# Reshaping a minibinder against a YCII-related protein

The target was a YCII-related domain-containing protein from Chitinophaga terrae, possibly a single domain of it.

Target sequence: MGPVDYNSLHHAMVFFERLKENDKRREAFYSCLEQRGKVCLRGNAQNNACEFILFFVSDHSELWELIEQDPGIQSGYCRLTDAYPVLLTATRQTASPSAIK

Starting minibinder, 94 residues: PPLYKPTLEEVEEALDRLDELGEIEFYLYNKNDPDAFLRLLVEAHKNEDADDDDEDAYYYTVTIQRGDDEYTLRITDAEMLKRIVKNFARVFLQ

The predicted pose of the binder on its target:
Amino acid sequence: MGPVDYNSLHHAMVFFERLKENDKRREAFYSCLEQRGKVCLRGNAQNNACEFILFFVSDHSELWELIEQDPGIQSGYCRLTDAYPVLLTATRQTASPSAIK
Amino acid sequence: PPLYKPTLEEVEEALDRLDELGEIEFYLYNKNDPDAFLRLLVEAHKNEDADDDDEDAYYYTVTIQRGDDEYTLRITDAEMLKRIVKNFARVFLQ
């Protein structure tokens, strides 16, 4: 048997329910994750309700670590409602990220 | 035909007919920010290279578009597909 194969990278579509408004800590947490490539896409209703986040993680353990570190989860004003492993097969951006500036 | 600002019931009814329709397009609007919307294109596919008994013979895609960015997810489980699409609709209805 050759070297241990790298585990395939995983995308997970995750949904949260918010019980109160996000604060600066949670926004900074997810902005950091976006900059590091761990969050591909997120969206929510501005004032309430469900949120969705598409994560890109190395394995299932990393996903749960990131969710556990979420300041909203730690403070109890968000809860996880659903998490789905998904296969991301294509992305398209109509403008080059480096060329936009 | 596109569904604009569907209710959850309309989303469920459309998804129940997905295999018949082949594709469904949703536009989900945020009531508090009418300029922020999410386009979902939900498609049913048959893998022409696979046998009908193959577990990869049939699959679905969900294309999520926000502004200029587009993400396509492949999903083989019809129940997971319905849950994901309904959850997207709930995000914009609440």

The site spanned target strands bearing F15, L41, F52 and Y84, the loop around N44–N48, and the stretch from V86 to T94. The binder met it mainly with its fourth strand and second helix. All structures and outcomes here are model predictions, untested by experiment.

Each candidate mutated the running best, initially the starting design, and was compared with it.

## Candidate 1: R66N + F88Y

Binder R66 hydrogen-bonded to the backbone of target R42, while F88 rested against target M13, F15 and F52. Predicted binding was sharply reduced, with no reliable pose. Tyrosine's hydroxyl may have suited that greasy patch poorly, though the loss of arginine could also have mattered.

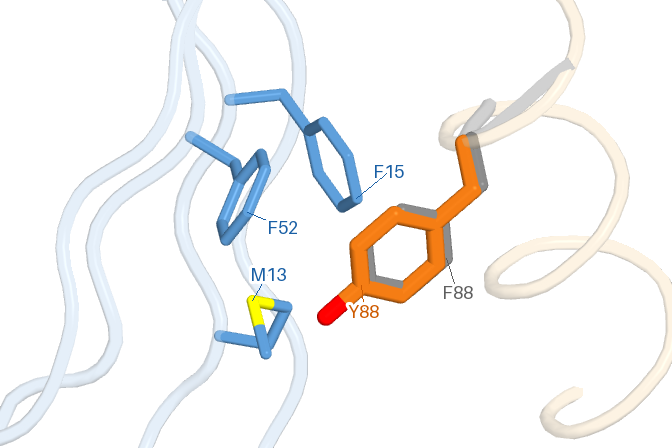
F88Y beside target M13, F15 and F52, with the old side chain gray, the new one orange and target residues blue. In every panel, a dashed line is a polar contact in that particular model; the discussion ignores those that don't recur across predictions.

## Candidate 2: D68L + Y71V

Binder D68 hydrogen-bonded to target T94. Y71 bonded to the backbone of target C40 and lay against L41, L54, L88 and T91. The candidate ranked about level and was not kept. Leucine only grazed T94, but valine still reached L41, L54 and L88, suggesting that the ring was dispensable.

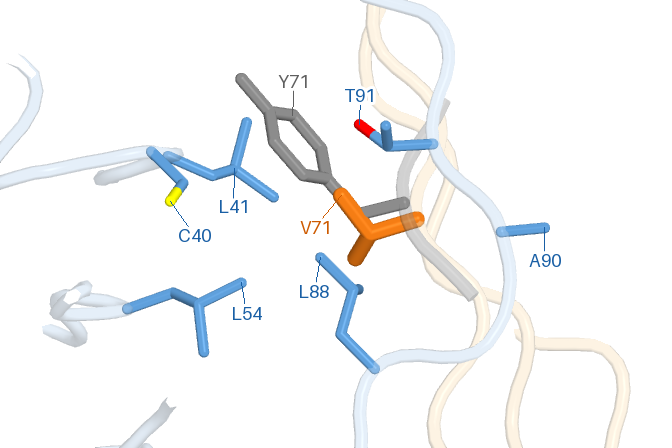
Y71V among target C40, L41, L54 and L88.

## Candidate 3: E70D + I84L

Binder E70 formed a salt bridge and backbone hydrogen bonds with target R92, and I84 touched target Y84. This pair underperformed in silico. Leucine added contacts with target M13 and F15, but the shorter aspartate lost both kinds of bond to R92, the likelier cost.

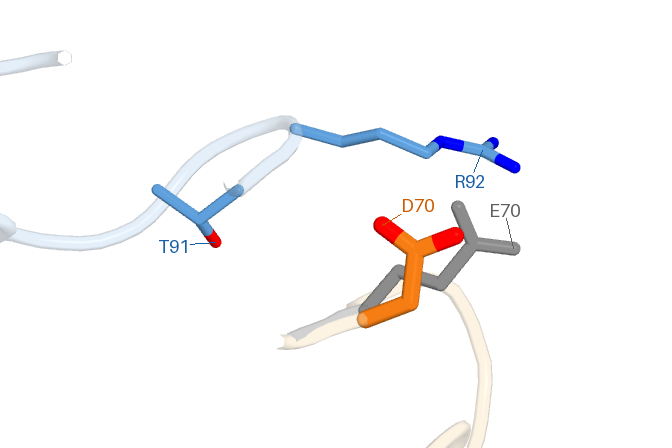
E70D near target T91 and R92.

## Candidate 4: N32D + Y71A + L73I

Binder N32 brushed target Q46 and N47, Y71 lay beside target L41 and L54, and L73 covered target V86 and L88. Predicted binding was essentially unchanged, so the running best stayed. Aspartate remained peripheral and isoleucine preserved leucine's contacts. Alanine hardly reached the target, again suggesting that the tyrosine contributed little.

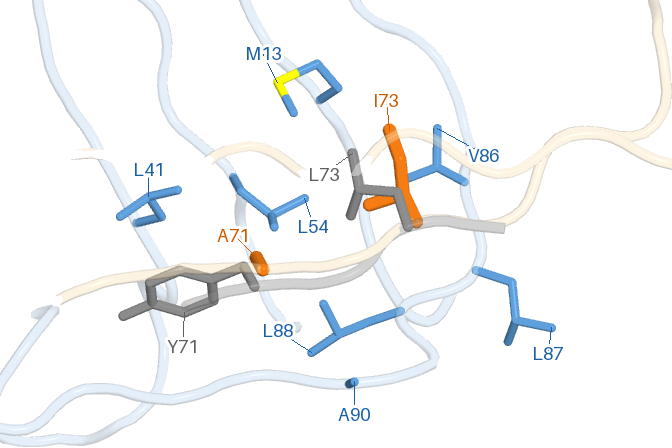
Y71A and L73I facing target L41, L54, V86 and L88.

## Candidate 5: N32S + L73M + V91L

Alongside mutations at binder N32 and L73, this candidate altered V91, which nestled against target N44, C50, E51 and F52. It ranked lower. Serine touched target Q46 and methionine reached M13, but leucine lost N44, and binder T72 lost a hydrogen bond to target T89. The longer side chains may have shifted the fit.

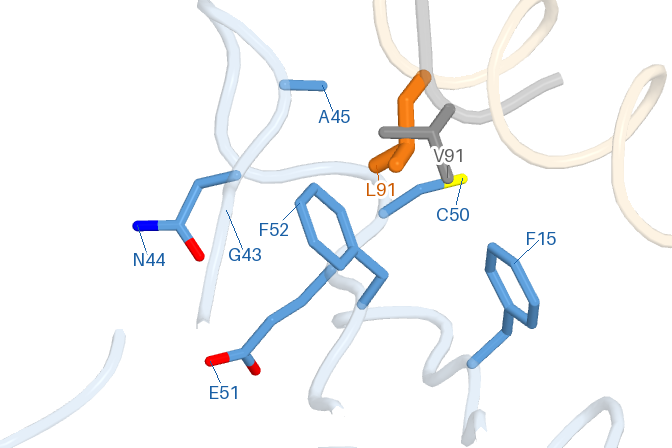
V91L near target N44, C50, E51 and F52.

## Candidate 6: N32Y + R83Y

Binder N32 skimmed the target's Q46 loop, and R83 leaned on target Y84. The candidate ranked far lower and yielded no trustworthy pose. Either rigid ring might have been hard to accommodate, but there were no contacts to show which.

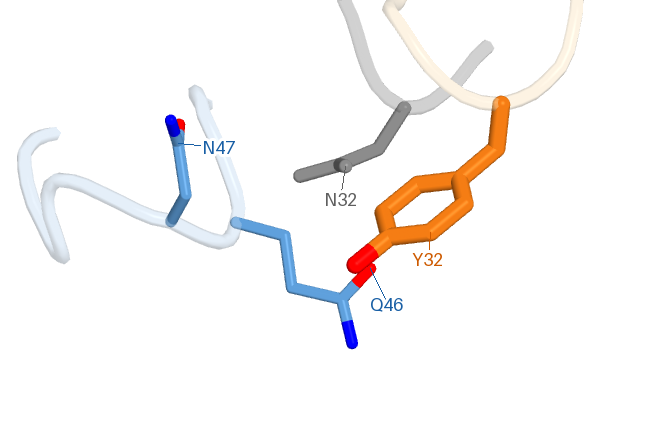
N32Y beside target Q46 and N47.

## Candidate 7: N30D + V91A

Binder N30 hovered at the edge of target N44–Q46, with V91 against the same loop and F52. Predicted binding improved, and both mutations entered the running best.

Aspartate hydrogen-bonded to the backbone of target Q46. The backbone of A91 bonded to target A45 and N48, while binder N32 and R90 also gained bonds to the loop. A smaller side chain plausibly let helix and loop draw together, although neither mutation was tried alone.

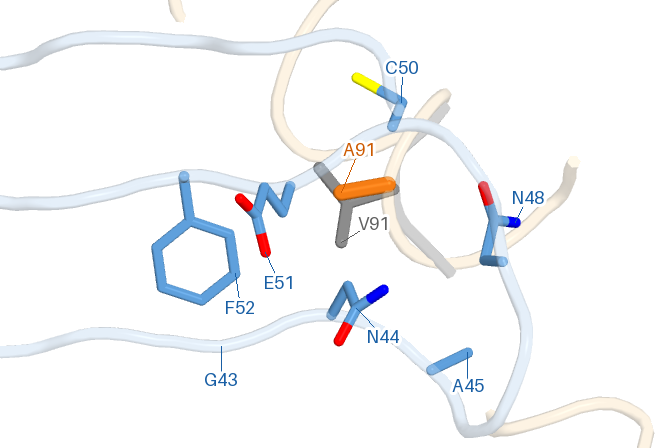
V91A against target N44, A45, N48 and F52.

## Candidate 8: L73Q + N87D + F92W

Binder L73 sat on target L54, V86 and L88. N87 touched target F15 and hydrogen-bonded to D82, while F92 met target N44, A45 and F52. The trio underperformed badly in silico, leaving no dependable pose. Each change carried a risk: a polar group on a hydrophobic surface, a negative charge beside D82, and a larger ring by the loop.

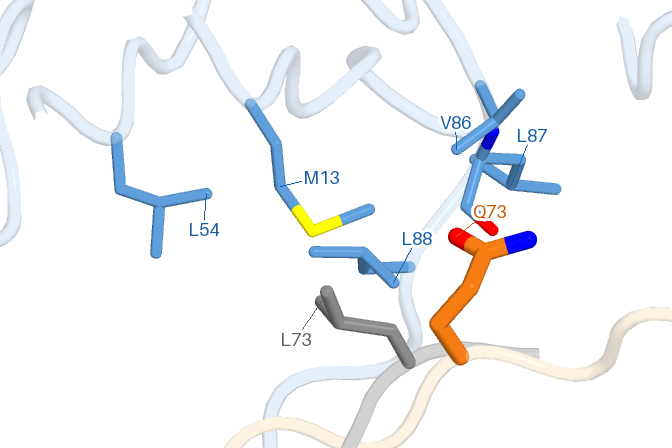
L73Q among target L54, V86 and L88.

## Candidate 9: I84A + R90M

Binder I84 contacted target Y84, while R90 lay on target C50 and bonded to N48 through its backbone. Predicted binding fell steeply, and the model found no convincing complex. Alanine may have left a gap under the helix, though removing arginine's charge could also have contributed.

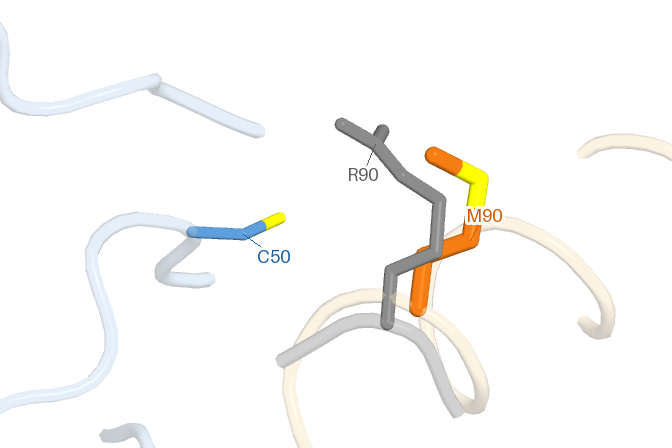
R90M near target C50, with the variant laid onto the earlier design's pose.

## Candidate 10: D68N + N87F

Binder D68 now simply rested on target T94, and N87 bonded to target D82. The result ranked much lower. N68 touched target A95, while phenylalanine kept the F15 contact but could not bond to D82. Binder contacts with target A45 and Q46 also thinned, perhaps because the ring displaced the helix.

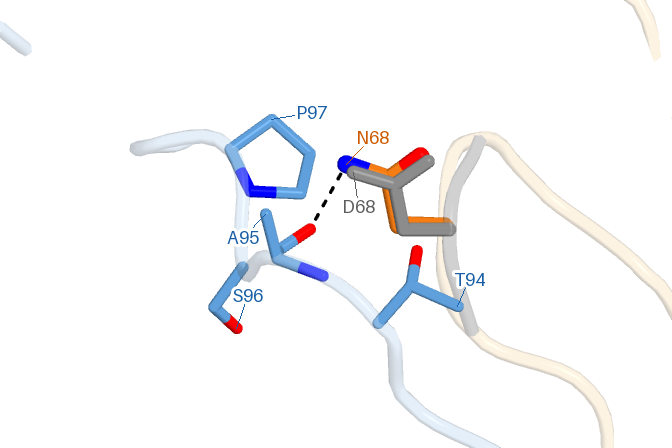
D68N near target T94 and A95, with the old binder laid onto the new pose.

## Candidate 11: D68N + F88M

Binder D68, next to target T94, again became asparagine, this time with a change to F88, which faced target M13, F15 and F52. The pair outperformed the running best in silico and replaced it.

N68 formed backbone hydrogen bonds with T94. Methionine gave up M13 but held F15 and F52, and binder I64 and R66 settled onto target L41. A flexible side chain may have seated the helix better. Because D68N appeared in both candidates, N87F became the likelier culprit in candidate 10.

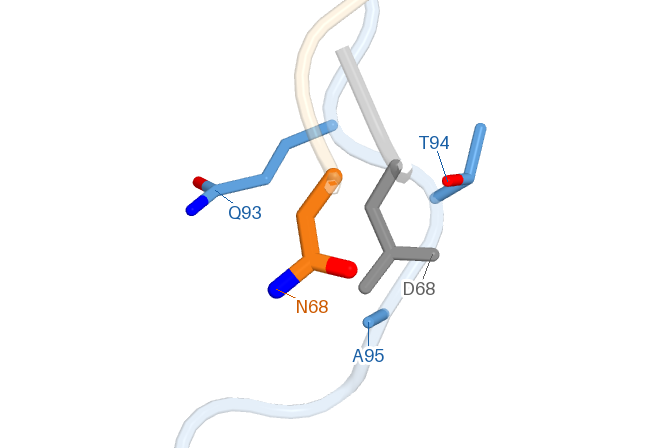
D68N alongside target Q93, T94 and A95.

## Candidate 12: R66N + T72R

Binder R66 touched target L41, and T72 paired with target T89 and A90 through its backbone. The ranking barely moved, and neither mutation was retained. All those contacts survived, as might be expected where the backbone does the bonding. Tolerance of R66N here also cast suspicion on F88Y in candidate 1.

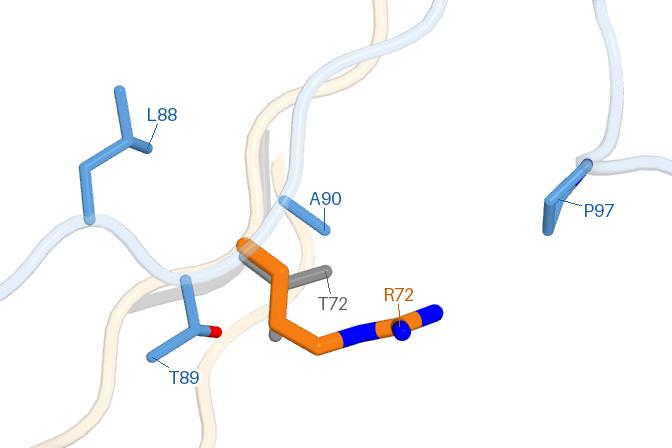
T72R beside target L88, T89 and A90.

## Candidate 13: E70L + M88F

Binder E70 held its salt bridge to target R92, and M88 lay on target F15 and F52. Predicted binding was reduced. Leucine kept the backbone pairing but could not form the salt bridge. Phenylalanine regained target M13, while binder N68 lost its backbone pairing with T94. Either the missing charge or the restored ring could have been responsible.

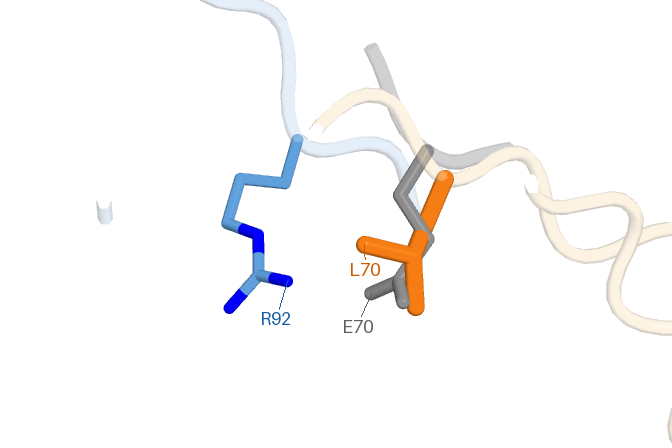
E70L next to target R92.

## Candidate 14: Y71H + R74P + N87L

Binder Y71 contacted target C40 and L41, R74 paired backbones with target L87, and N87 bonded to target D82. This combination ranked far below the running best. Histidine found target H11, but the bonds to L87 and D82 vanished. Proline lacks the amide hydrogen needed for strand pairing, and leucine's side chain cannot hydrogen-bond, so both were plausible causes.

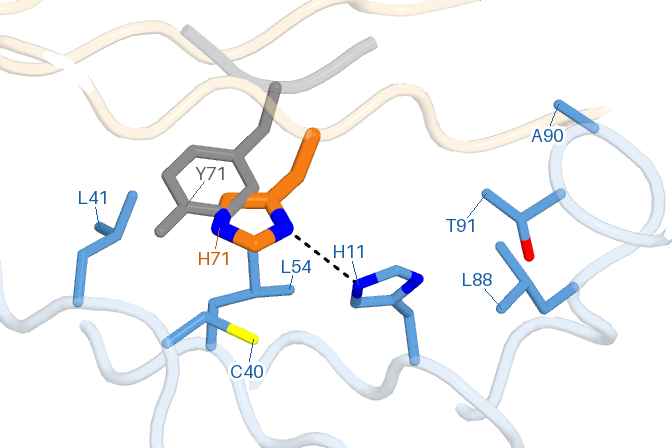
Y71H among target H11, C40 and L54.

## Candidate 15: N47Y + D69Q + Q94N

Binder N47 had no stable target contact, D69 grazed target R92 and Q93, and binder Q94 grazed target N48. The candidate ranked higher, and all three mutations were carried forward. Tyrosine made no lasting contact and the other two stayed marginal, so the contacts did not explain the gain.

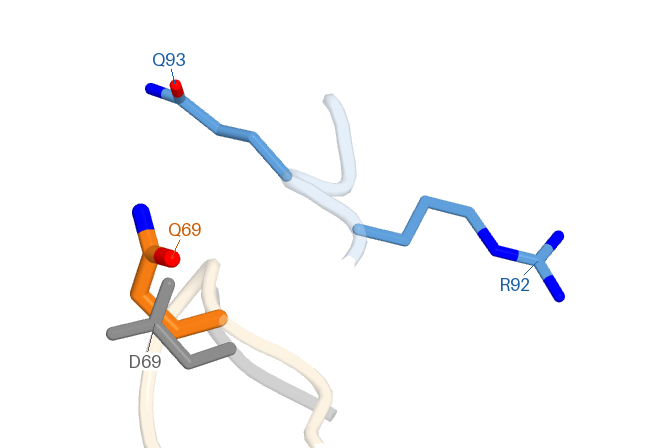
D69Q near target R92 and Q93.

## Candidate 16: L38A + D56N + R83Q

Binder L38 touched target F52, D56 had no steady partner, and R83 rested on target Y84. In silico, the candidate underperformed by a wide margin. Glutamine still met Y84 and N56 stayed uninvolved, but alanine no longer reached F52. Binder A91 and F92 also lost loop contacts, hinting that L38 supported that corner.

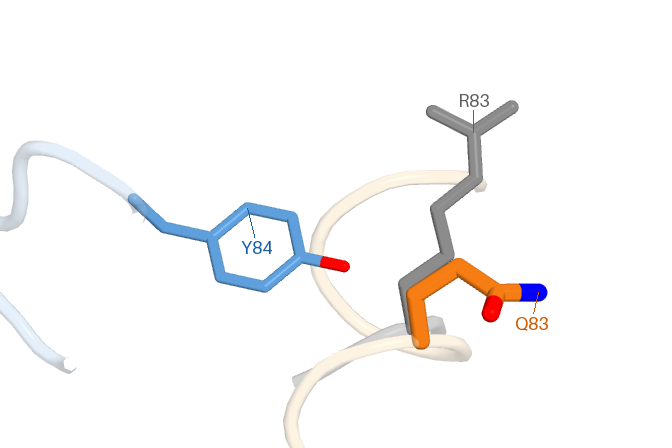
R83Q beside target Y84.

## Candidate 17: T72L + M88L + A91M

Binder T72 paired with target T89 and A90, M88 covered target F15 and F52, and A91 bonded to target A45 and N48. Predicted binding declined. Both leucines preserved their predecessors' contacts. M91 touched more of the target but lost the backbone bonds to the loop, consistent with a spot that favored a small residue.

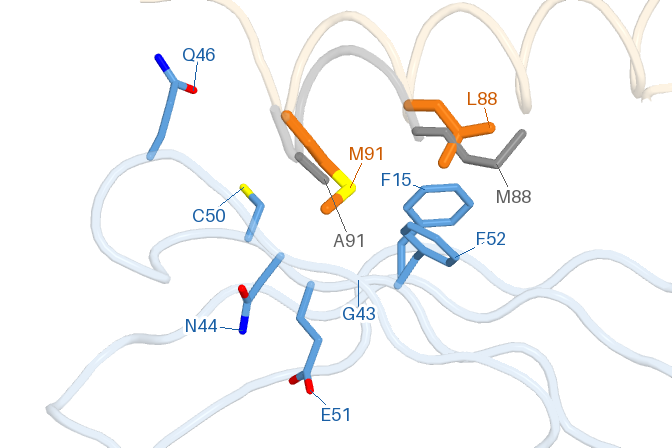
A91M and M88L near target F15, N44, C50 and F52.

## The overall best

Candidate 15 came out on top, carrying N30D + N47Y + D68N + D69Q + M at position 88 (F88M) + V91A + Q94N. It ranked far above the start, with a confidently predicted interface.

Final sequence: PPLYKPTLEEVEEALDRLDELGEIEFYLYDKNDPDAFLRLLVEAHKYEDADDDDEDAYYYTVTIQRGNQEYTLRITDAEMLKRIVKNMARAFLN

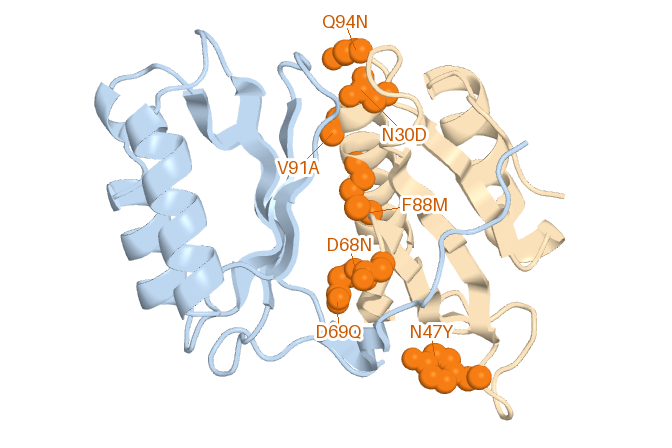
The final complex, with the target pale blue, the binder pale orange and side chains that differ from the start as orange spheres.

## What this target wants

The predictions favored a binder strand, positions 68–74, paired with target L87–T94. They preferred glutamate at binder 70, long enough to reach target R92, and leucine or isoleucine at 73 over target V86 and L88. Binder 71 tolerated smaller hydrophobic residues, and 72 accepted arginine.

On the binder helix, the favored pattern was asparagine at 87 for target D82, methionine at 88 for target F15 and F52, and alanine at 91 against the target's N44–N48 loop. Binder D30 bonded to that loop, while L38 and F92 covered target F52, and R83 and I84 covered target Y84.

Since mutations always came in groups, the warnings are inferences. The predictions argued against proline in the pairing strand, polar groups at binder 73, tyrosine at 88, bulk at 91, replacing E70 or N87, and trimming L38 or I84 to alanine.